# Mutating a nanobody against a HEPN domain-containing protein

The target is a HEPN domain-containing protein from Clostridia: MSRKLIERRIEKAESTFMEGLRLFEMGYYNGAVNRFYYAAFHGMRAVLATKELDSSKHSGVISLFNRYFIKPGLISKRASKTVTKLFSERSHADYDDFKVFHRAEVEKLKEDVREFLKEIKDVISEQI

The starting nanobody, numbered sequentially rather than by an antibody scheme, is: EVQLVESGGGLVQAGGSLRLFCAASGFTDLFTFMAWLRQAPGKRREWVADIFSLGTTYYADSVKDRFTISRDNAKNTVSLQMNSLKPEDTAIYFCARIDPLTVDLSAPPDEWKVYWGQGTQVTVSS

All structures and binding outcomes here are computed predictions, and none has been checked by experiment.

## CDR3 and the target's helical surface

Should lysine in place of the nanobody's Ser106 be considered a gain-of-binding variant? No, it is predicted to lose binding relative to the starting design, which remains the baseline. This CDR3 serine hydrogen-bonds to target Glu25. Lysine instead forms a salt bridge with target Glu107, but lies near the like charge of target Arg103, and the nanobody's Ile98 loses contact with target Met18. The new ion pair apparently fails to cover these costs.

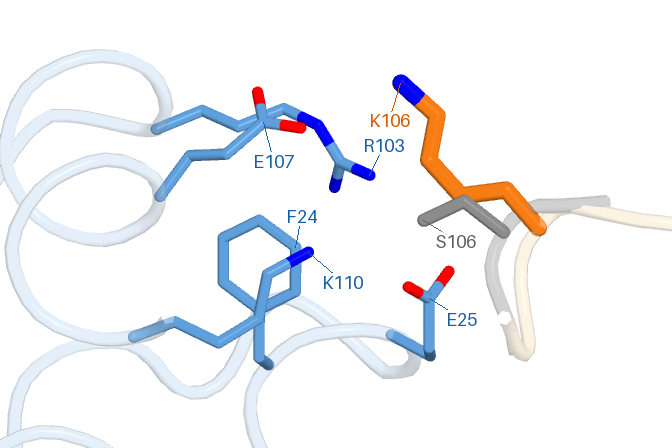
Lysine (orange) in place of Ser106 (gray), with target residues including Glu25, Arg103 and Glu107 in blue. These views use one predicted model apiece and draw its polar contacts as dashes; the text goes by what most predictions agree on, which may be fewer bonds.

What verdict would you give aspartate in place of Leu101 together with valine in place of Thr102? Strongly unfavourable; predicted binding falls sharply. In the baseline's CDR3, Leu101 rests against target Glu14, Phe17, Leu117 and Lys118, its backbone hydrogen-bonded to target Arg114, which Thr102 only grazes. The variant cannot be placed reliably on the target. A charge in this largely greasy patch is a plausible cause, though the mutations are not tested separately.

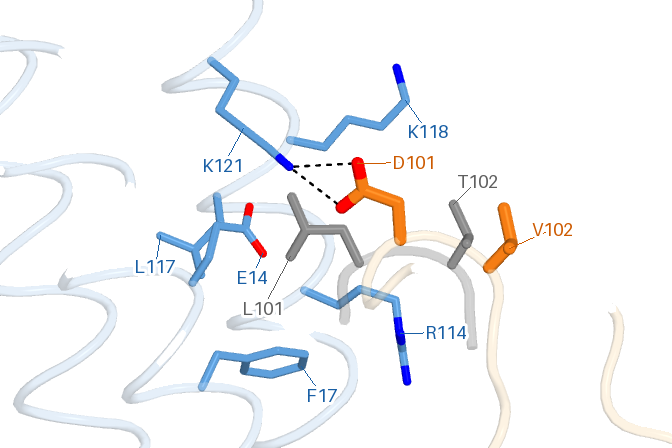
Aspartate in place of Leu101 and valine in place of Thr102, with target Phe17, Arg114, Leu117 and Lys118.

What does histidine in place of Leu105 do to target engagement? Engagement is predicted to be far weaker. This CDR3 leucine lies across target Met18, Leu21, Arg22 and Glu25, and with histidine no dependable binding arrangement emerges. A flat, polar ring is probably a poor substitute for a branched hydrocarbon next to methionine and leucine.

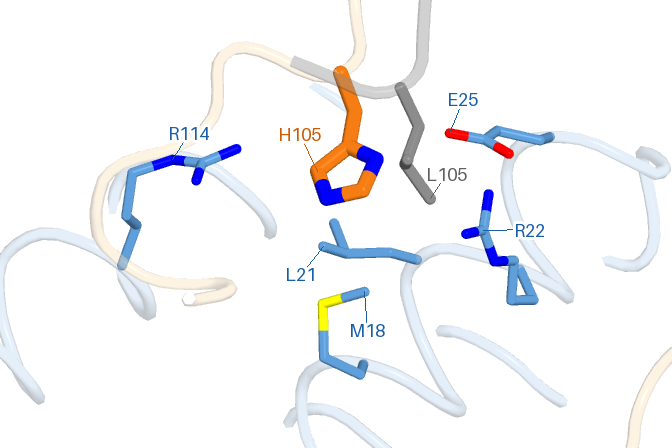
Histidine in place of Leu105, with target Met18, Leu21, Arg22 and Glu25.

## CDR1 and CDR2

Do asparagine in place of Phe31 and glutamate in place of Asp50 make a gain-of-binding variant? No, the pair is expected to lose binding. Phe31 in CDR1 leans on target Glu14, whereas asparagine merely brushes target Glu11. In CDR2, glutamate preserves the salt bridge that Asp50 makes with target Arg22, but farther away the nanobody's Ser106 loses its hydrogen bond to target Glu25. Reduced packing, the longer acid or both could be responsible.

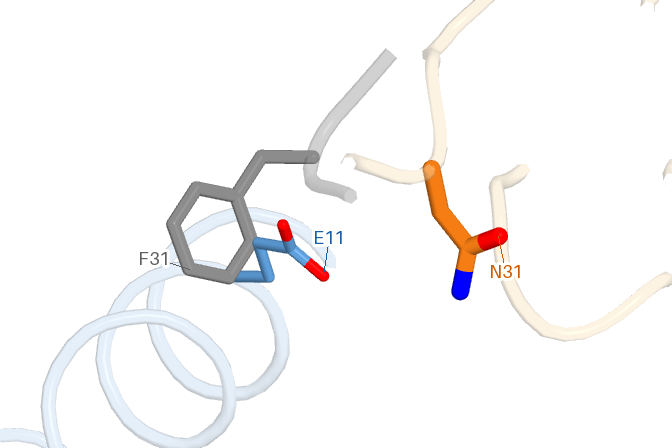
Asparagine in place of Phe31 near target Glu11, with the old binder laid onto the new pose.

How would you judge arginine in place of Phe33, again with glutamate in place of Asp50? Very unfavourable; modelled binding drops steeply. The baseline sets Phe33 of CDR1 against target Glu14 and Ser15 and pairs Asp50 with target Arg22, while the variant finds no convincing position. Arginine might seem a natural partner for Glu14, but the flat ring may matter more than a matching charge. The second mutation leaves that uncertain.

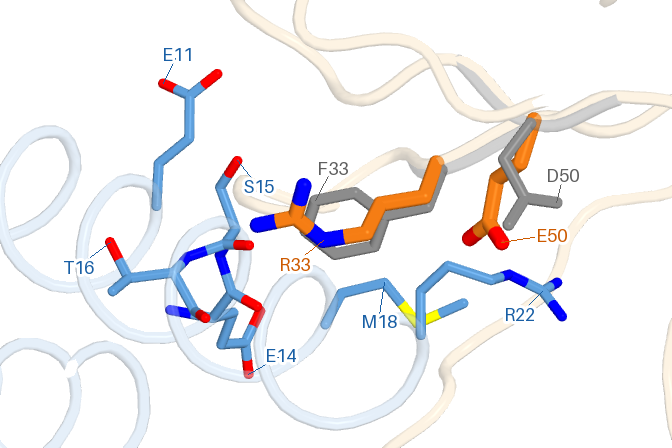
Arginine in place of Phe33 and glutamate in place of Asp50, laid onto the earlier design's pose, with target Glu14, Ser15 and Arg22.

What follows for target engagement from glycine in place of Ser53? Probably no change in predicted engagement. The CDR2 serine touches target Glu11 and hydrogen-bonds to it. Glycine gives that up, but its backbone forms a hydrogen bond with target Ser15. One polar contact seems to stand in for the other, and the baseline keeps its serine.

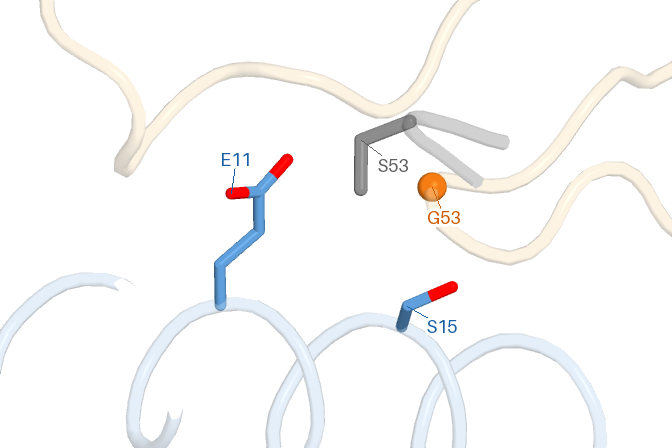
Glycine in place of Ser53, with target Glu11 and Ser15.

Is histidine in place of Phe31 a gain-of-binding variant? No, its computed effect is neutral, and it is not retained. The phenylalanine's contact with target Glu14 disappears, and histidine makes no lasting contact of its own. That packing therefore looks dispensable, which suggests that its loss alone does not explain the earlier result with asparagine at 31 and glutamate at 50.

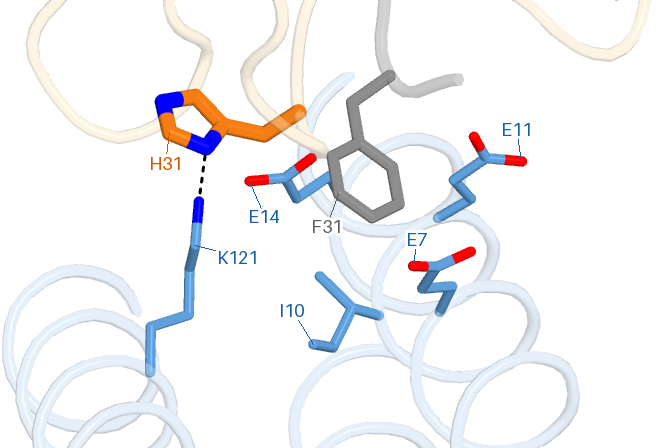
Histidine in place of Phe31, with target Glu7, Glu11 and Glu14.

## Along CDR3 and across to CDR2

What verdict would you give glutamate in place of Leu105? Strongly unfavourable; expected binding goes far down. The leucine's fit against target Met18, Leu21, Arg22 and Glu25 gives way to a complex that cannot be modelled with confidence. Although glutamate could in principle pair with Arg22, it would also put a charge beside nonpolar side chains and the acidic Glu25. As with histidine, the position appears to resist polarity.

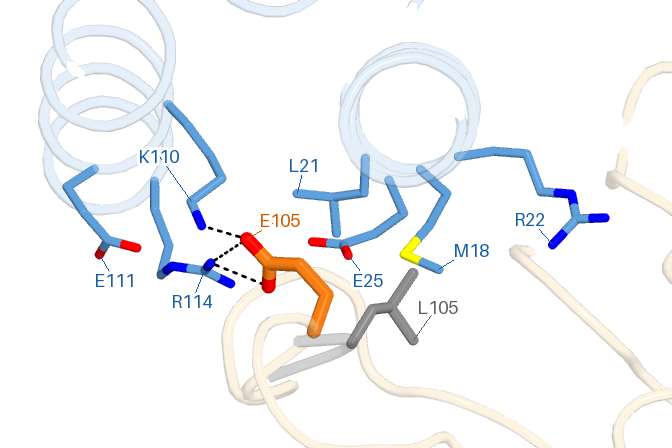
Glutamate in place of Leu105, with target Met18, Leu21, Arg22 and Glu25.

How does engagement respond to glutamate in place of Leu101 with histidine in place of Thr102? It is predicted to weaken. Glutamate reaches target Lys121 for a salt bridge, but sits near target Glu14 and forfeits the leucine's packing and its backbone bond to target Arg114. Histidine, like threonine, only skims Arg114. The nanobody's Leu105 also parts from target Met18, and its Ser106 from target Glu25. A salt bridge seems a poor exchange for that nonpolar contact.

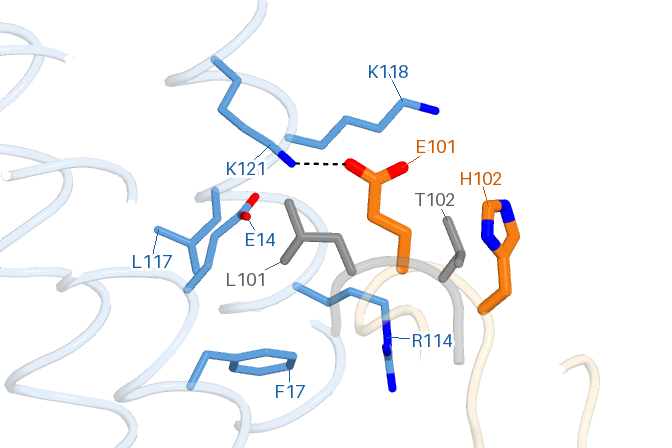
Glutamate in place of Leu101 and histidine in place of Thr102, with target Glu14, Phe17, Arg114 and Lys121.

Should tyrosine in place of Ser53 with phenylalanine in place of Leu105 count as a gain of binding? No, the variant loses binding in the prediction. Tyrosine drops the serine's hydrogen bond to target Glu11 and finds no stable partner. Phenylalanine still meets target Met18, Leu21 and Glu25, but no longer Arg22. Hydrogen bonds from the nanobody's Thr56 to target Glu19 and its Ser106 to target Glu25 also vanish. Either larger ring may disturb the fit.

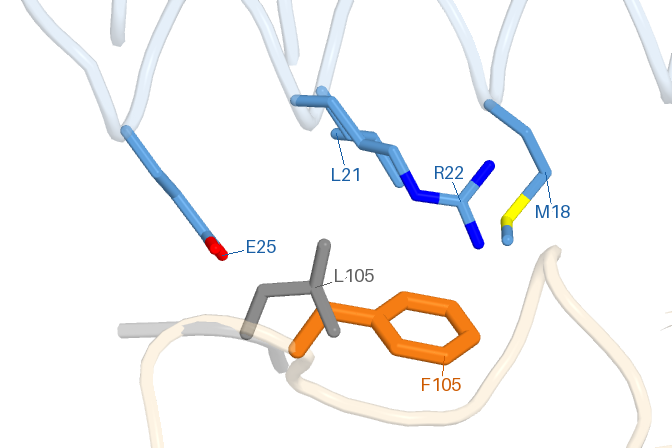
Phenylalanine in place of Leu105, with target Met18, Leu21, Arg22 and Glu25.

How would you rate aspartate in place of Val103? Very unfavourable; computed binding is much lower. Val103 in CDR3 hydrogen-bonds to target Arg114 through its backbone, which aspartate could in principle do too, yet the variant has no trustworthy placement. That contact alone does not explain the result. The charge may be unwelcome near target Leu21, or it may alter the loop's shape.

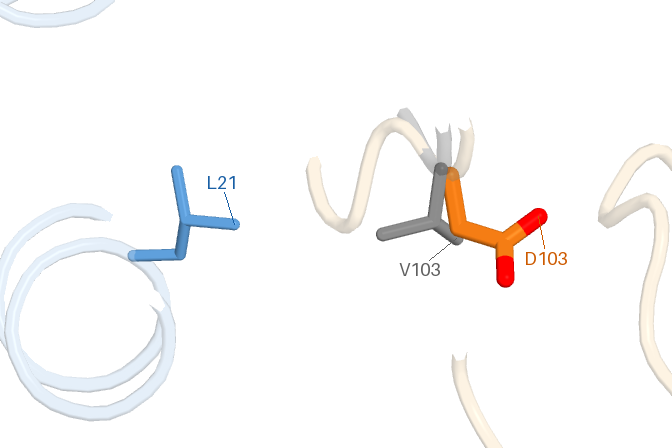
Aspartate in place of Val103, with target Leu21.

What consequence would you predict for alanine in place of the nanobody's Val114? Much stronger engagement is expected, and this variant becomes the baseline. Neither side chain at this CDR3 position keeps in touch with the target. Elsewhere, the nanobody's Thr32 gains packing against target Glu11 and a backbone hydrogen bond to target Ser15, and its Tyr58 gains a hydrogen bond to target Glu19, while its Ser106 releases target Glu25. The benefit is presumably indirect, perhaps through how the loop settles.

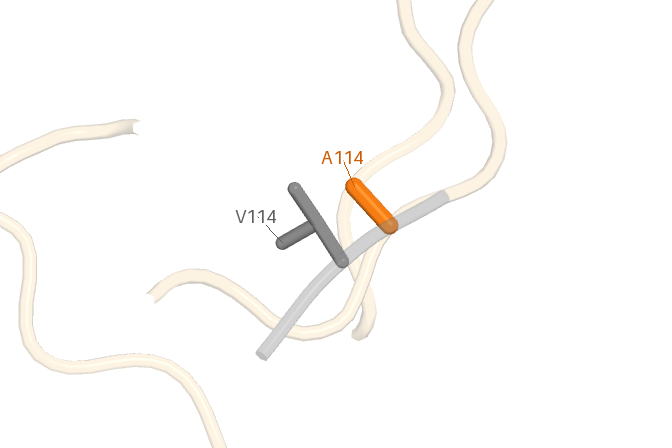
Alanine in place of Val114, with no target residue close enough to be drawn.

Does valine in place of Tyr58 gain binding on this new baseline? No, it is predicted to lose a great deal. The CDR2 tyrosine hydrogen-bonds to target Glu19 and spreads over target Glu19, Arg22, Leu23 and Met26, whereas valine reaches only Arg22 and Met26. The nanobody's Thr32 also loses its bond to target Ser15, and its Asp99 moves near the like charge of target Glu14. Tyrosine's reach and hydroxyl probably both contribute.

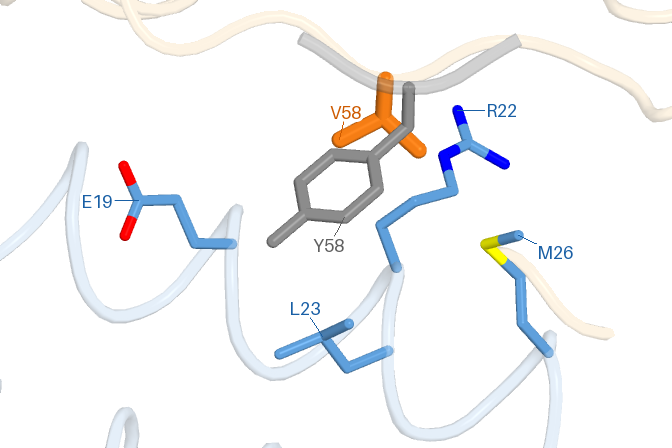
Valine in place of Tyr58, with target Glu19, Arg22, Leu23 and Met26.

What is your verdict on tryptophan in place of Leu101 with arginine in place of Thr102? Neutral; predicted binding is about flat, so the baseline stands. Tryptophan keeps the contacts with target Phe17, Leu117 and Lys118 and adds packing against Glu14 and Arg114, but loses the backbone bond to Arg114. The new arginine hardly meets the target. The nanobody's Leu54 takes over contacts with target Glu11 and Ser15 from its Thr32 and Ser53. Position 101 seems to accept nonpolar bulk more readily than an acid.

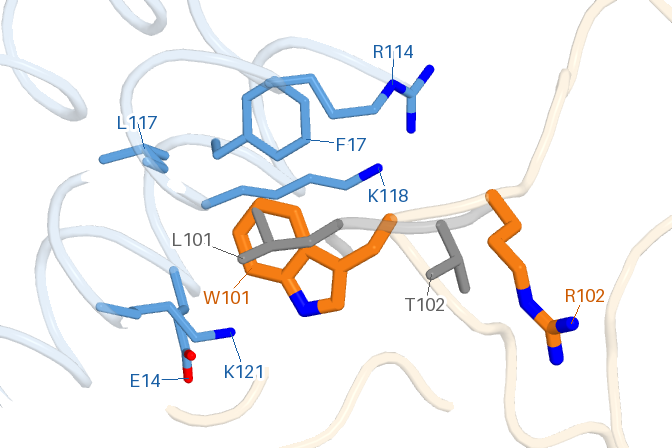
Tryptophan in place of Leu101 and arginine in place of Thr102, with target Phe17, Arg114, Leu117 and Lys118.

What happens to engagement with leucine in place of Pro100? It is computed to be far weaker. Pro100 in CDR3 nestles against target Glu14 and Met18, with a backbone hydrogen bond to target Arg114, and the leucine variant yields no reliable complex. Since leucine is also nonpolar, the likely loss is proline's compact ring and the restraint it places on the backbone.

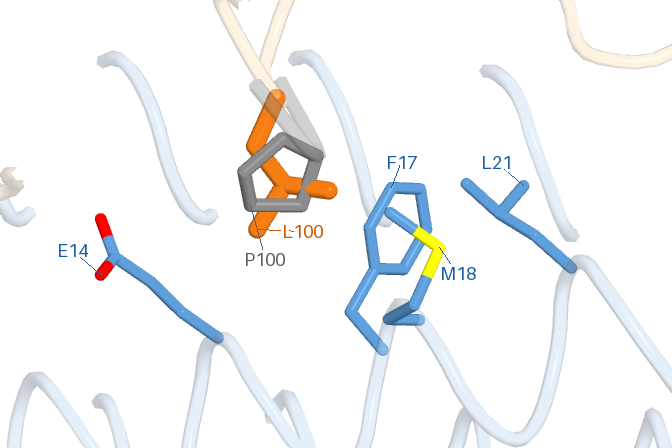
Leucine in place of Pro100, with target Glu14, Phe17, Met18 and Leu21.

Should glutamine in place of the nanobody's Glu111 with phenylalanine in place of Trp112 be considered a gain-of-binding variant? Yes, it gains predicted binding, and both mutations join the baseline. Neither CDR3 position holds a lasting target contact before or after, but the nanobody shifts. Its framework residue Trp47 moves from target Arg22 to Met18, its Phe52 picks up target Glu11 and Glu14, and its Thr32 leaves target Glu11 and Ser15. The effect looks indirect and cannot be assigned to either mutation alone.

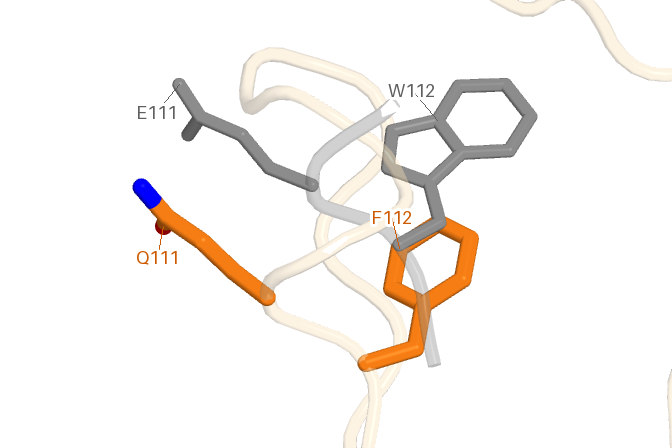
Glutamine in place of Glu111 and phenylalanine in place of Trp112, with no target residue near enough to be drawn.

How would you judge serine in place of Phe52 with lysine in place of Thr56? Unfavourable; modelled binding goes down. In CDR2, Phe52 covers target Glu11, Glu14 and Ser15, while serine scarcely reaches Ser15. Lysine trades the threonine's hydrogen bonds to target Glu11 for a salt bridge with target Glu19, and the nanobody's Leu54 and Gly55 lose their backbone bonds to Glu11. Gains elsewhere, including a backbone bond from its Pro100 to target Arg114, apparently do not compensate.

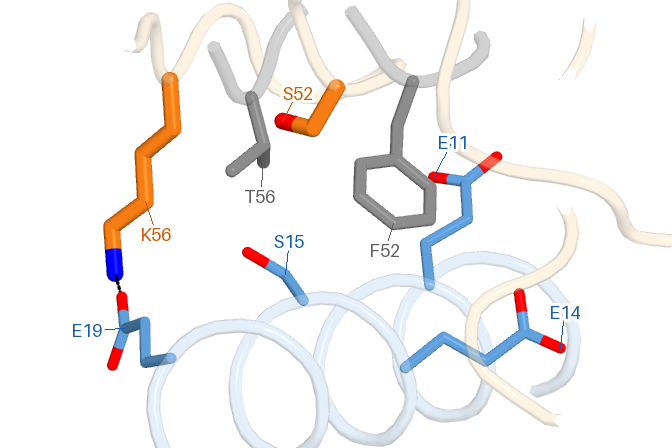
Lysine in place of Thr56 and serine in place of Phe52, with target Glu11, Glu14, Ser15 and Glu19.

## The interface as a whole

The best design carries alanine in place of Val114, glutamine in place of Glu111 and phenylalanine in place of Trp112. It is predicted to bind far better than the starting nanobody, with a confidently modelled interface.

Its sequence is: EVQLVESGGGLVQAGGSLRLFCAASGFTDLFTFMAWLRQAPGKRREWVADIFSLGTTYYADSVKDRFTISRDNAKNTVSLQMNSLKPEDTAIYFCARIDPLTVDLSAPPDQFKAYWGQGTQVTVSS

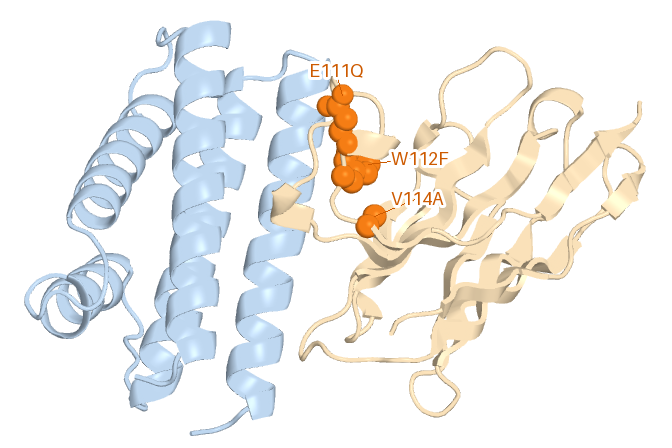
The whole final complex, with the target pale blue, the binder pale orange and the side chains that differ from the start as orange spheres.

What does this target want from a binder? The predictions favour a nonpolar CDR3 stretch laid over target Phe17, Met18, Leu21 and Leu117. That means proline at 100, leucine or possibly tryptophan at 101, valine at 103 and leucine at 105. In the best design, the backbone of Leu101 and Val103 also holds target Arg114.

In CDR2, they favour tyrosine at 58 and keeping the salt bridge from Asp50 to target Arg22. They also favour retaining Phe52 together with Thr56, in a turn where Leu54, Gly55 and Thr56 hydrogen-bond to target Glu11. Nanobody positions 31 and 53 tolerate some change, at least in the starting design.

The mutations to avoid put charged or polar side chains into the nonpolar CDR3 positions, or give up packing and hydrogen bonds for a new salt bridge. The predicted gains come from leaving the contacting residues intact and changing nanobody positions 111, 112 and 114, which make no steady contact themselves but may influence how the loops are presented to the target.